Mutating a minibinder against an RNA pyrophosphohydrolase

The target is an RNA pyrophosphohydrolase from Acetobacteraceae, possibly a single domain of it. The site combines exposed hydrophobic side chains with charged residues, spread over helices, strands and loops. The binder is a helical protein of 79 residues. All structures and binding effects here are computed predictions, not measurements.

Target sequence: MPDLPYRRNVGAALFNADGRVLVARRADVARDAWQLPQGGLDEGEDPRIAVLRELREEIGTDHAEIIGEVGEWLNYDLPPELLGKALRGRYRGQTQKWFALRFLGDDSEIRLDLDPHPEFNAWRWAELAELPEIVVAFRRPIYRRLAEEFARFAQGA

Starting binder: MEELFELAERMPERSPFVEVVEAIERAEEGERRIELLEALVEFVYDYMKEEEDPEVKEKKKEFAREVFKEIERIRRELQ

Folding the sequences together gives this model.
């Protein structure tokens, strides 16, 4: 195996007061490709700052507080056929730091249209336990882990 | 696959995309190819979010849409 690094990323499980989590549908994708907000880290950027920045950029609000995290970084590996080719041959995959956050605003604060090139075209509150069933298969193992790790936050505030 | 090759050749960074599409074409057609295409679109999608150039970002979105079309074509043929 090459000793290529992982590309670093953060993700947000944003819970409302009822214990449901925000999921969003990717813009310009022909199928139901639901996911949690996520994005890359800048070099040297604190993941706790980055996750709030991603919420601002992707759903228009960072009116939230971090209430938990997965203790380890979770990985998506490139398939062997793509290693050394995809991502300009620079990375072996992505590694993600996941946070649970409590949404402190009203649903009206969630705006997908503030960015001229929106990341998402729809959003909804979903049950945490349904996440592995609604995401694309490639992302499913990490989302199963999130459903396990963040189960205690699904009971409401 | 032909539409993906054509689009890959027109990407601003076309050489890496052509090599990836070639690698996927060499894989066994069917379920494995779908798996590779799904992985590719997810990595391209995540990587594209950091793209500052709007033209490049839009081309990567177009590529992802064509990958989804190819996945659906293969699924229909496997029935």
């Amino acid at each position: 195996m090459p000793d290529l690094p992982y590309r670093r990323n953060v993700g947000a499980a944003l819970f409302n007061a009822d214990g449901r989590v925000l999921v969003a549908r990717r813009a310009d994708v022909a199928r139901d490709a639901w996911q949690l907000p996520q994005g890359g880290l800048d070099e040297g950027e604190d993941p706790r700052i980055a996750v709030l920045r991603e919420l601002r950029e992707e759903i228009g609000t960072d009116h939230a507080e971090i209430i938990g995290e997965v203790g380890e970084w979770l990985n998506y590996d490139l398939p062997p056929e793509l290693l050394g080719k995809a991502l300009r041959g620079r990375y072996r995959g992505q590694t993600q730091k996941w946070f649970a956050l409590r949404f402190l605003g009203d649903d009206s604060e969630i705006r997908l249209d503030l960015d001229p090139h929106p990341e998402f075209n729809a959003w909804r509150w979903a049950e945490l336990a349904e996440l592995p069933e609604i995401v694309v298969a490639f992302r499913r193992p990490i989302y199963r882990r999130l459903a396990e790790e963040f189960a205690r936050f699904a009971q409401g505030a | 696959m032909e539409e993906l090759f054509e689009l890959a050749e027109r990407m601003p960074e076309r050489s890496p995309f052509v090599e990836v599409v070639e690698a996927i074409e060499r894989a066994e057609e069917g379920e494995r190819r779908i798996e590779l295409l799904e992985a590719l679109v997810e990595f391209v999608y995540d990587y594209m979010k950091e793209e500052e150039d709007p033209e490049v970002k839009e081309k990567k979105k177009e590529f992802a849409r064509e990958v989804f079309k190819e996945i659906e074509r293969i699924r229909r043929e496997l029935q």

Each round mutates the parent sequence, meaning the best binder so far. Mutated positions are always the binder's, and target residues are labelled as such.

Round 1 makes A to Y at position 39, Y to F at 47, V to E at 56 and F to L at 68. In helix 3, A39 touches target P79 and F138, and Y47 touches target R7 and L87. In helix 4, V56 has no lasting contact and F68 meets target V29. In terms of predicted binding, the set makes the binder inferior to the parent sequence. Y39 keeps the same partners, F47 moves to target R88 and L68 to target R31. Binder F43 loses some packing, but no single mutation can be blamed.

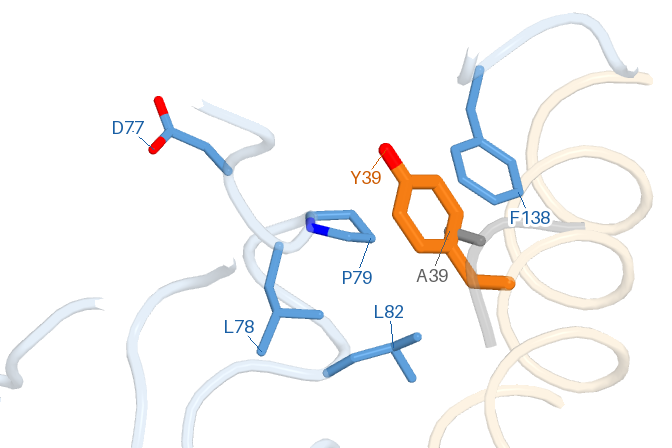
A to Y at position 39 near target P79 and F138, with the old side chain gray, the new one orange and target residues blue. Here and below, any dashes link polar atoms that lie close in one sampled model; the text goes by what most predictions agree on, which may be fewer bonds.

Round 2 makes A to E at position 39, F to H at 43, E to R at 50 and R to M at 65. A39 touches target P79 and F138, F43 lies among target Y76, L78, L87 and F138, E50 pairs with target R7, and R65 grazes target D28. When introduced, these mutations are predicted to impair binding severely. No reliable pose emerges, so contacts cannot explain the loss, though a charge reversal beside target R7 is a plausible contributor.

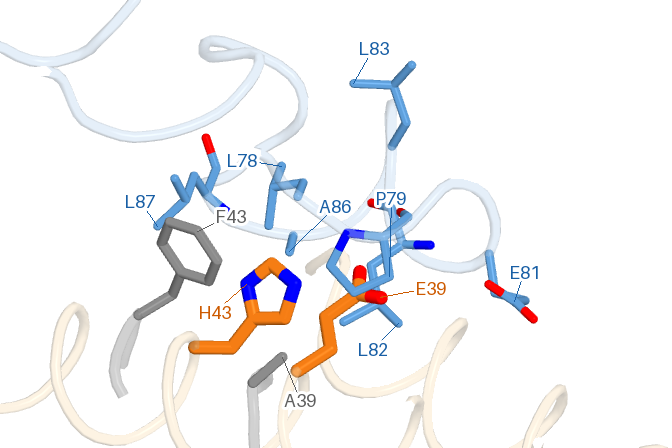
F to H at position 43 and A to E at 39, overlaid on the parent's pose near target L78, P79 and L87.

Round 3 makes F to D at position 43, removing the helix 3 ring from among target Y76, L78, L87 and F138. The mutant should, by prediction, bind more avidly than the parent sequence, and replaces it. The pose shifts, with D43 resting on target A86 and hydrogen bonding to the backbone of target L87. Binder E19 now reaches target K85, and binder E38 reaches target F138. A short hydrogen bond acceptor apparently seats the helix better against this loop.

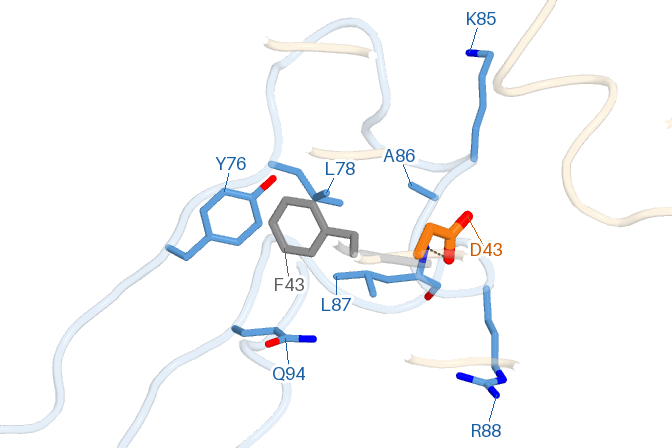
F to D at position 43, with target Y76, L78, A86 and L87.

Round 4 makes Y to F at position 47, where the tyrosine now lies against target R88. Scoring suggests poorer binding. F47 keeps that contact, while the distant binder E72 leaves target R31. The hydroxyl seems useful, although the contacts do not show why.

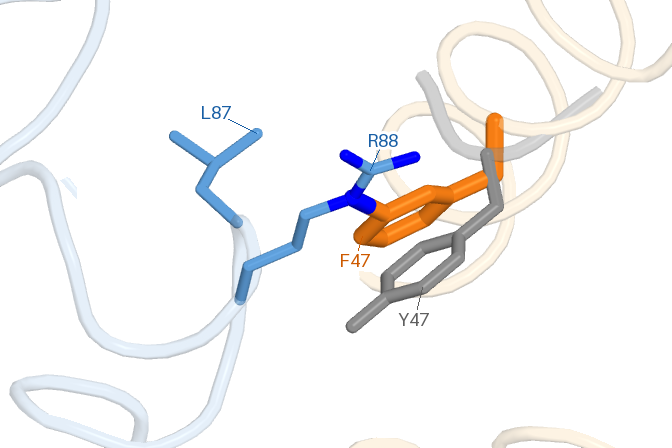
Y to F at position 47, beside target L87 and R88.

Round 5 makes R to V at position 32 and Y to F at 47. R32, in helix 3, forms a salt bridge with target E81, and Y47 touches target R88. What the pair produces in the model is much weaker binding. F47 stays against its partner, but V32 hardly reaches target E81. Since the mutation at 47 costs less alone, the lost salt bridge probably adds to the damage.

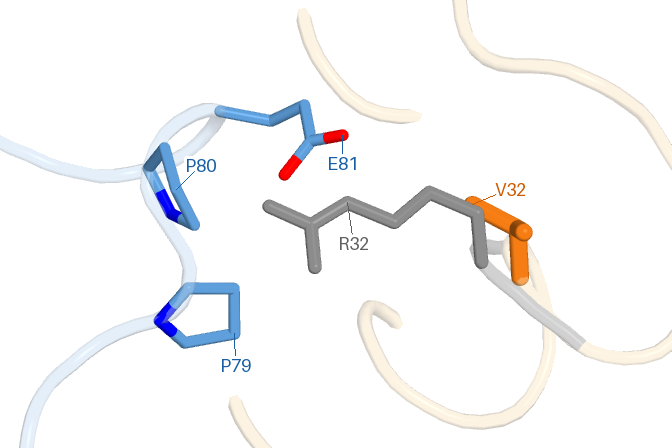
R to V at position 32, near target P79, P80 and E81.

Round 6 makes A to Y at position 23 and K to H at 61. A23, in helix 2, touches target K85. K61, in helix 4, touches target D28 and hydrogen bonds to the backbone of target P118. In modelled binding, the pair leaves the binder far inferior to the parent sequence. Y23 adds target E81, and H61 bonds to target D28 and the backbone of target H117. Binder V20 loses target A86, so the bulkier residue may displace helix 2, but neither mutation is isolated.

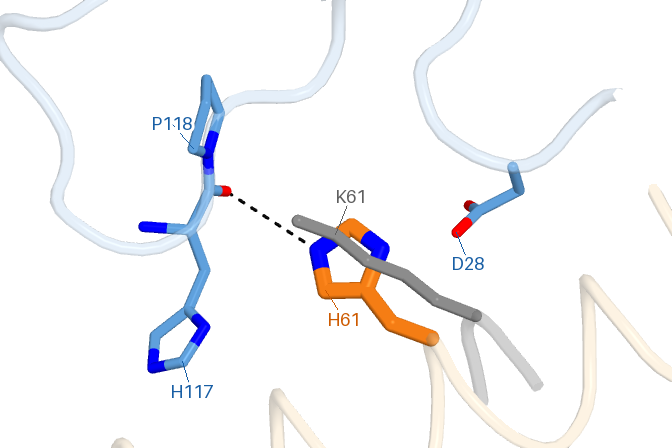
K to H at position 61, with target D28, H117 and P118.

Round 7 makes E to Q at position 38, Y to R at 45, Y to G at 47 and K to I at 61. E38 touches target F138, Y45 hydrogen bonds to target R26 and D28, Y47 touches target R88, and K61 bonds to target P118. Introduced together, they greatly impair computed binding. Q38 adds target V136, and R45 pairs with target E119 but sits close to target R26 and R139. G47 loses contact and I61 only brushes target H117. Charge repulsion and lost contacts may both contribute.

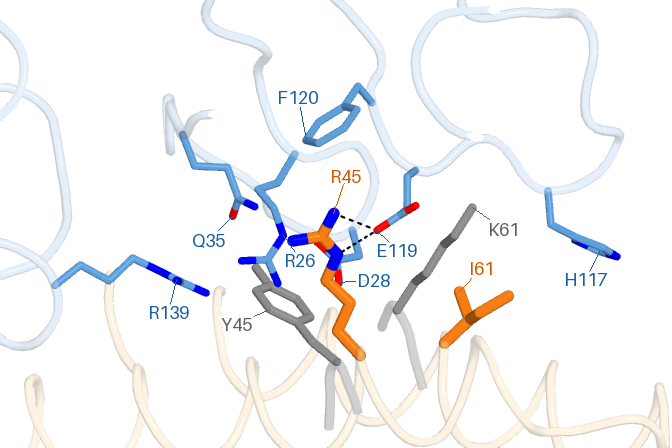
Y to R at position 45 and K to I at 61, with target R26, H117, E119 and R139.

Round 8 makes R to E at position 32, reversing the charge that pairs with target E81. This mutant is expected to bind less avidly than the parent sequence. E32 finds no stable partner. As with valine, the likely cost is the missing positive charge opposite the target's glutamate.

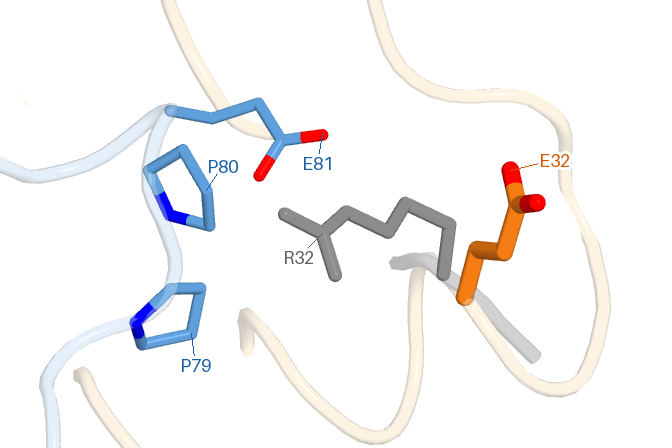
R to E at position 32, near target P79, P80 and E81.

Round 9 makes E to D at position 42, in helix 3, where the glutamate touches target F138 and pairs with target R139. Scoring suggests essentially unchanged binding, and the parent sequence stays. D42 keeps both partners and adds a salt bridge to target R26. Binder Y45 loses its hydrogen bond to that arginine and binder D46 loses some packing, so gains and losses may cancel.

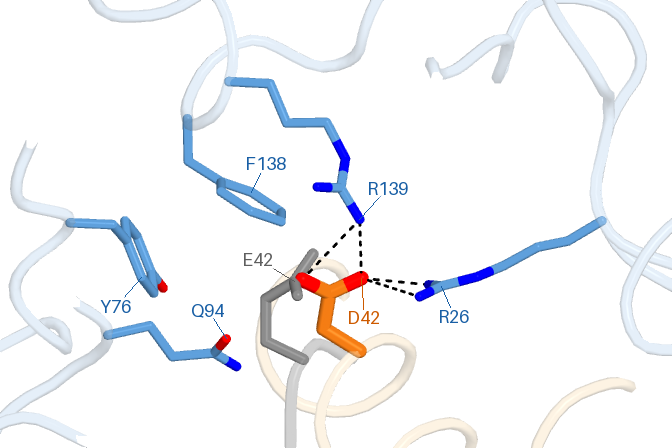
E to D at position 42, with target R26, F138 and R139.

Round 10 makes A to H at position 39 and Y to F at 47. A39 touches target P79, and Y47 touches target R88. What this produces is about the same predicted binding, so neither is kept. H39 spreads across target Y76, P79, L82 and F138, while F47 stays on target R88. Because F47 is unfavorable alone, the histidine's wider packing probably compensates.

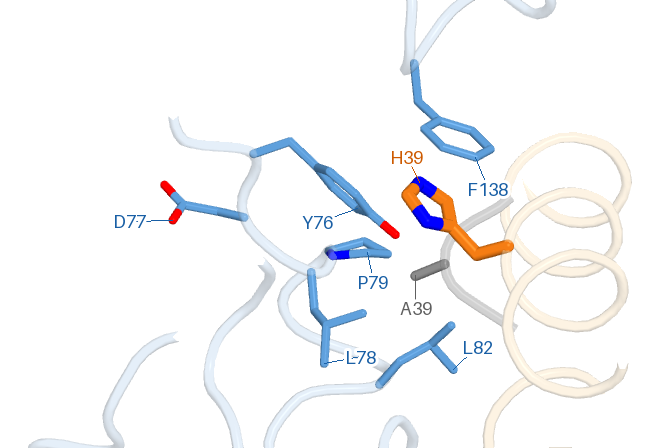
A to H at position 39, among target Y76, P79, L82 and F138.

Round 11 makes A to H at position 39 and E to D at 42. A39 rests on target P79, and E42 meets target F138 and R139. In terms of predicted binding, the pair makes the binder superior to the parent sequence, and both carry forward. H39 again reaches target Y76, P79, L82 and F138, and D42 bridges target R26 and R139. D42 is neutral alone, so the gain likely comes from histidine filling space that alanine leaves open, perhaps helped by the aspartate.

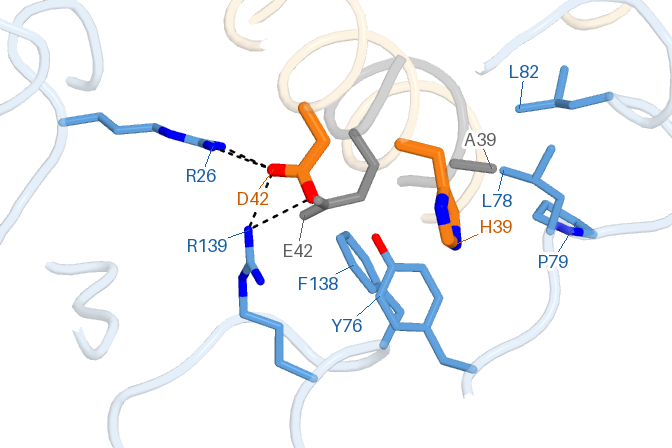
A to H at position 39 and E to D at 42, with target R26, P79, F138 and R139.

Round 12 makes E to N at position 19, E to F at 38, V to I at 44 and F to Y at 68. E19 touches target K85, E38 touches target V136 and F138, V44 has no regular partner, and F68 lies along target V29, A30 and R31. When introduced, the set improves modelled binding and gives the new parent sequence. N19 and F38 keep the same partners, I44 stays off the interface, and Y68 settles on target R26, A27 and V29. Phenylalanine plausibly suits its hydrophobic neighbors better than glutamate does, though the credit cannot be divided.

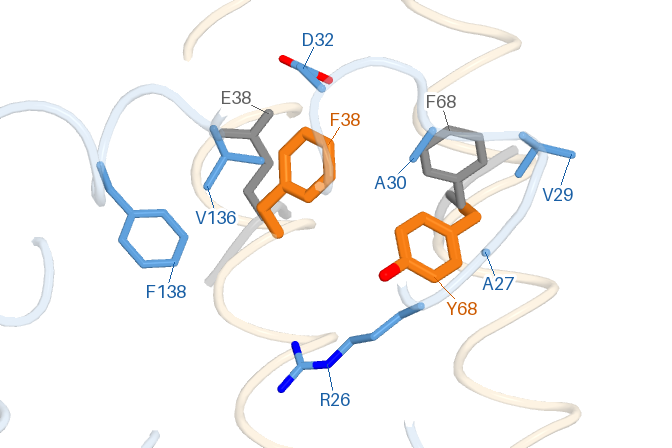
E to F at position 38 and F to Y at 68, with target R26, A27, V29, V136 and F138.

Round 13 makes N to Y at position 19 and Y to I at 68. N19 touches target K85, and Y68 covers target R26, A27 and V29. The mutant is predicted to bind less avidly than the parent sequence. Y19 keeps its partner, but I68 retains only target V29, which binder E72 no longer touches. Reduced coverage of this loop may matter, as may the larger residue at 19.

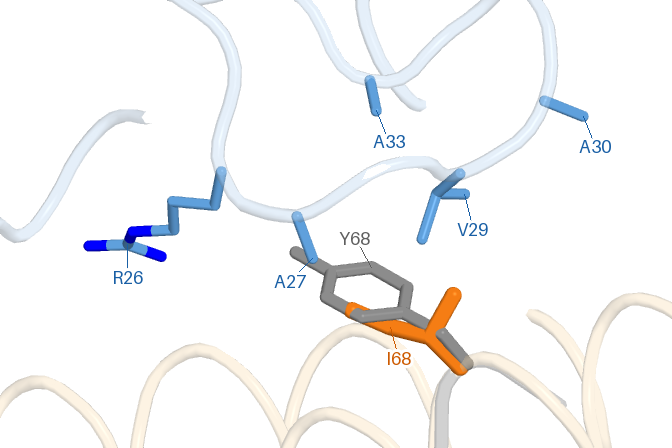
Y to I at position 68, near target R26, A27 and V29.

Round 14 makes L to V at position 36 and F to Y at 38, both in helix 3. L36 touches target P79, E81 and L82, and F38 touches target V136 and F138. Scoring the pair suggests poorer binding. V36 loses target E81, while Y38 keeps its packing and adds a hydrogen bond to target D32. The shorter valine or the cost of partly burying a hydroxyl could be responsible.

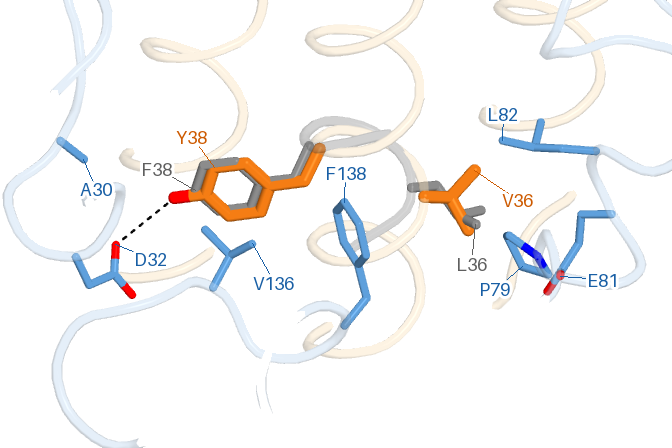
F to Y at position 38 and L to V at 36, with target D32, P79, E81 and F138.

Round 15 makes V to Y at position 20 and D to I at 43. V20, in helix 2, touches target K85 and A86, and D43 bonds to the backbone of target L87. What they produce is much weaker predicted binding. Y20 moves onto target L82 and L87, and I43 only skims target L78 and L82. Isoleucine's side chain cannot hydrogen bond, a likely cost, though the bulk at 20 may also hurt.

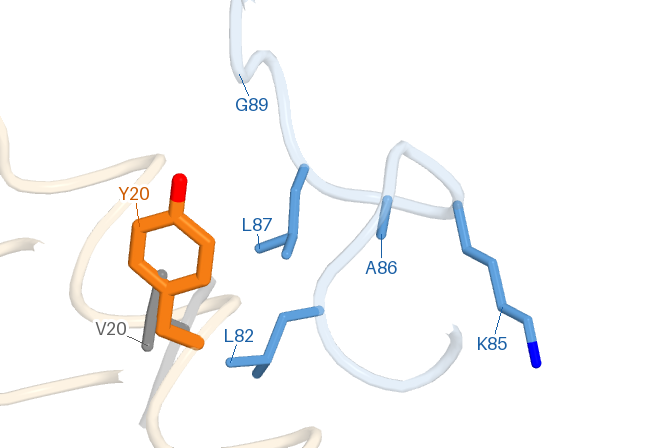
V to Y at position 20, with target L82, K85, A86 and L87.

Round 16 makes D to L at position 43 and Y to L at 68. D43 holds target A86 and L87, and Y68 covers target R26, A27 and V29. In computed binding, the binder becomes far inferior to the parent sequence. L43 scarcely meets the loop, and L68 keeps only target V29. The missing backbone hydrogen bond is again a suspect.

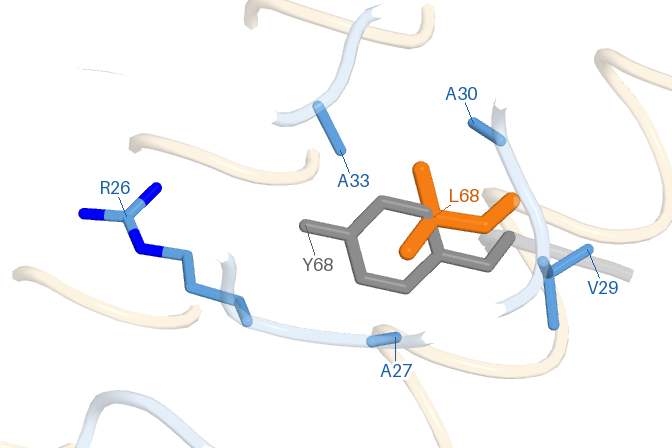
Y to L at position 68, near target R26, A27 and V29.

Round 17 makes R to G at position 32, Y to M at 47, Y to F at 68 and R to L at 75. R32 and R75 pair with target E81 and D32 respectively, Y47 touches target R88, and Y68 covers target R26, A27 and V29. Introduced into this binder, they are predicted to impair binding sharply. The binder cannot be placed with confidence, so the cause is uncertain, but neither glycine nor leucine can form the arginines' salt bridges.

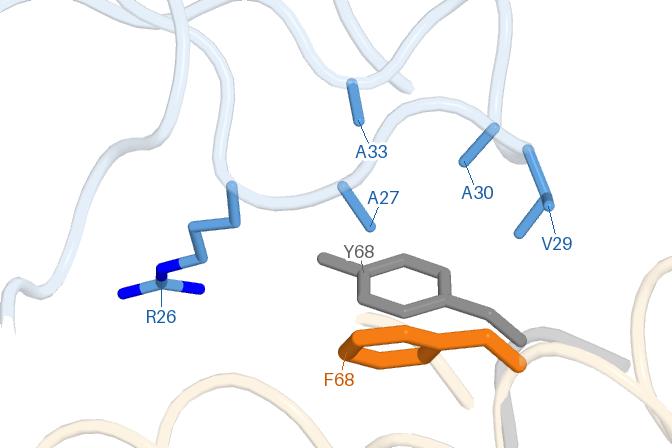
Y to F at position 68, overlaid on the parent's pose near target R26, A27 and V29.

Round 18 makes L to F at position 36, V to Y at 41, D to S at 43 and P to H at 54. L36 touches target P79, E81 and L82, and D43 bonds to target L87. V41 and P54 graze target R26 and H117 respectively. The mutant is expected to bind far less avidly than the parent sequence. F36 keeps the same partners and Y41 and H54 engage theirs more fully, but S43 loses the backbone bond. That loss may outweigh the added contacts, though it is not isolated.

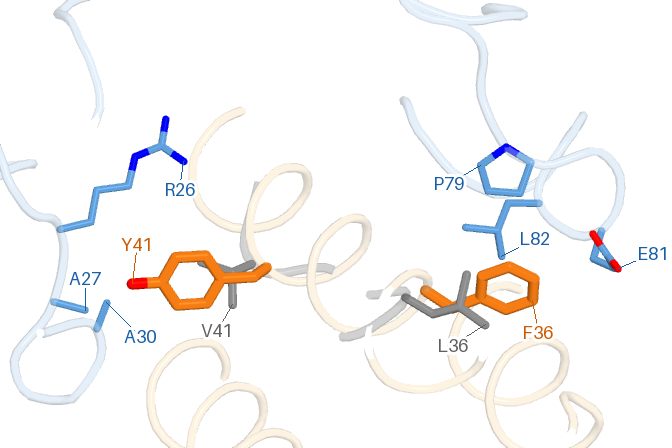
L to F at position 36 and V to Y at 41, with target R26, P79, E81 and L82.

Round 19 makes K to E at position 61 and Y to N at 68. K61 bonds to the backbone of target P118, and Y68 covers target R26, A27 and V29. Scoring suggests roughly unchanged binding, and the parent sequence stays. E61 hydrogen bonds to target H117, and N68 touches only target V29. Either the new bond offsets lost packing, or the ring at 68 matters less than rounds 13 and 16 might imply.

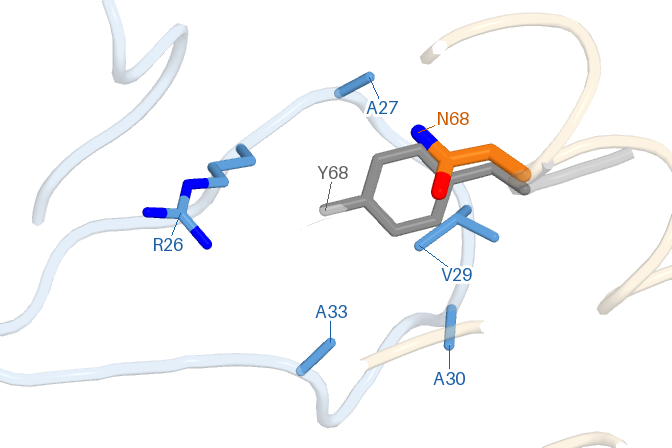
Y to N at position 68, near target R26, A27 and V29.

The best design is the one from round 12, predicted to bind far better than the start, with a confidently modelled interface. Its new residues are N19, F38, H39, D42, D43, I44 and Y68.

Final binder: MEELFELAERMPERSPFVNVVEAIERAEEGERRIELLFHLVDDIYDYMKEEEDPEVKEKKKEFAREVYKEIERIRRELQ

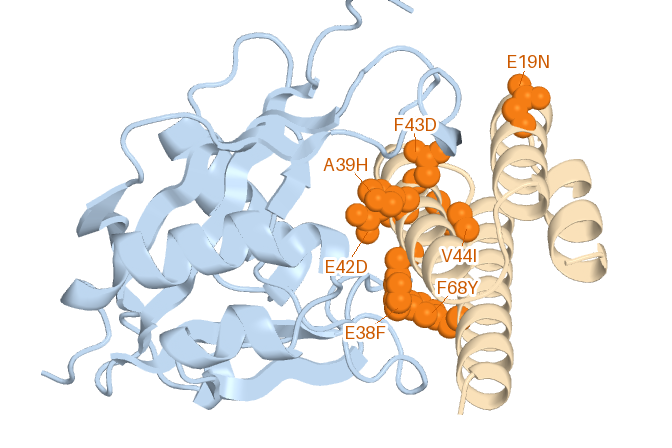
The final complex, with the target pale blue, the binder pale orange and side chains that differ from the start as orange spheres.

The predictions favor an interface carried by binder helix 3. The clearest preference is aspartate at 43, accepting a hydrogen bond from the backbone of target L87. Leucine at 36, phenylalanine at 38 and histidine at 39 cover the hydrophobic surface of target P79, L82, V136 and F138. Complementary charges surround them: binder R32 meets target E81, binder D42 meets target R26 and R139, binder D46 and E50 meet target R88, and binder K49, never mutated, meets target E54, E58 and E119. Tyrosine is preferred to phenylalanine at 47. On the flanks, small residues at 20 and 23 fit against target K85, and tyrosine at 68 covers the loop around target A27, though it may be replaceable.

The predictions argue against removing the positive charge at 32 or the hydroxyl at 47. With less certainty, because these mutations come in groups, they also disfavor hydrophobic residues or serine at 43, large rings at 20 and 23, and a positive charge at 45 beside the target's arginines.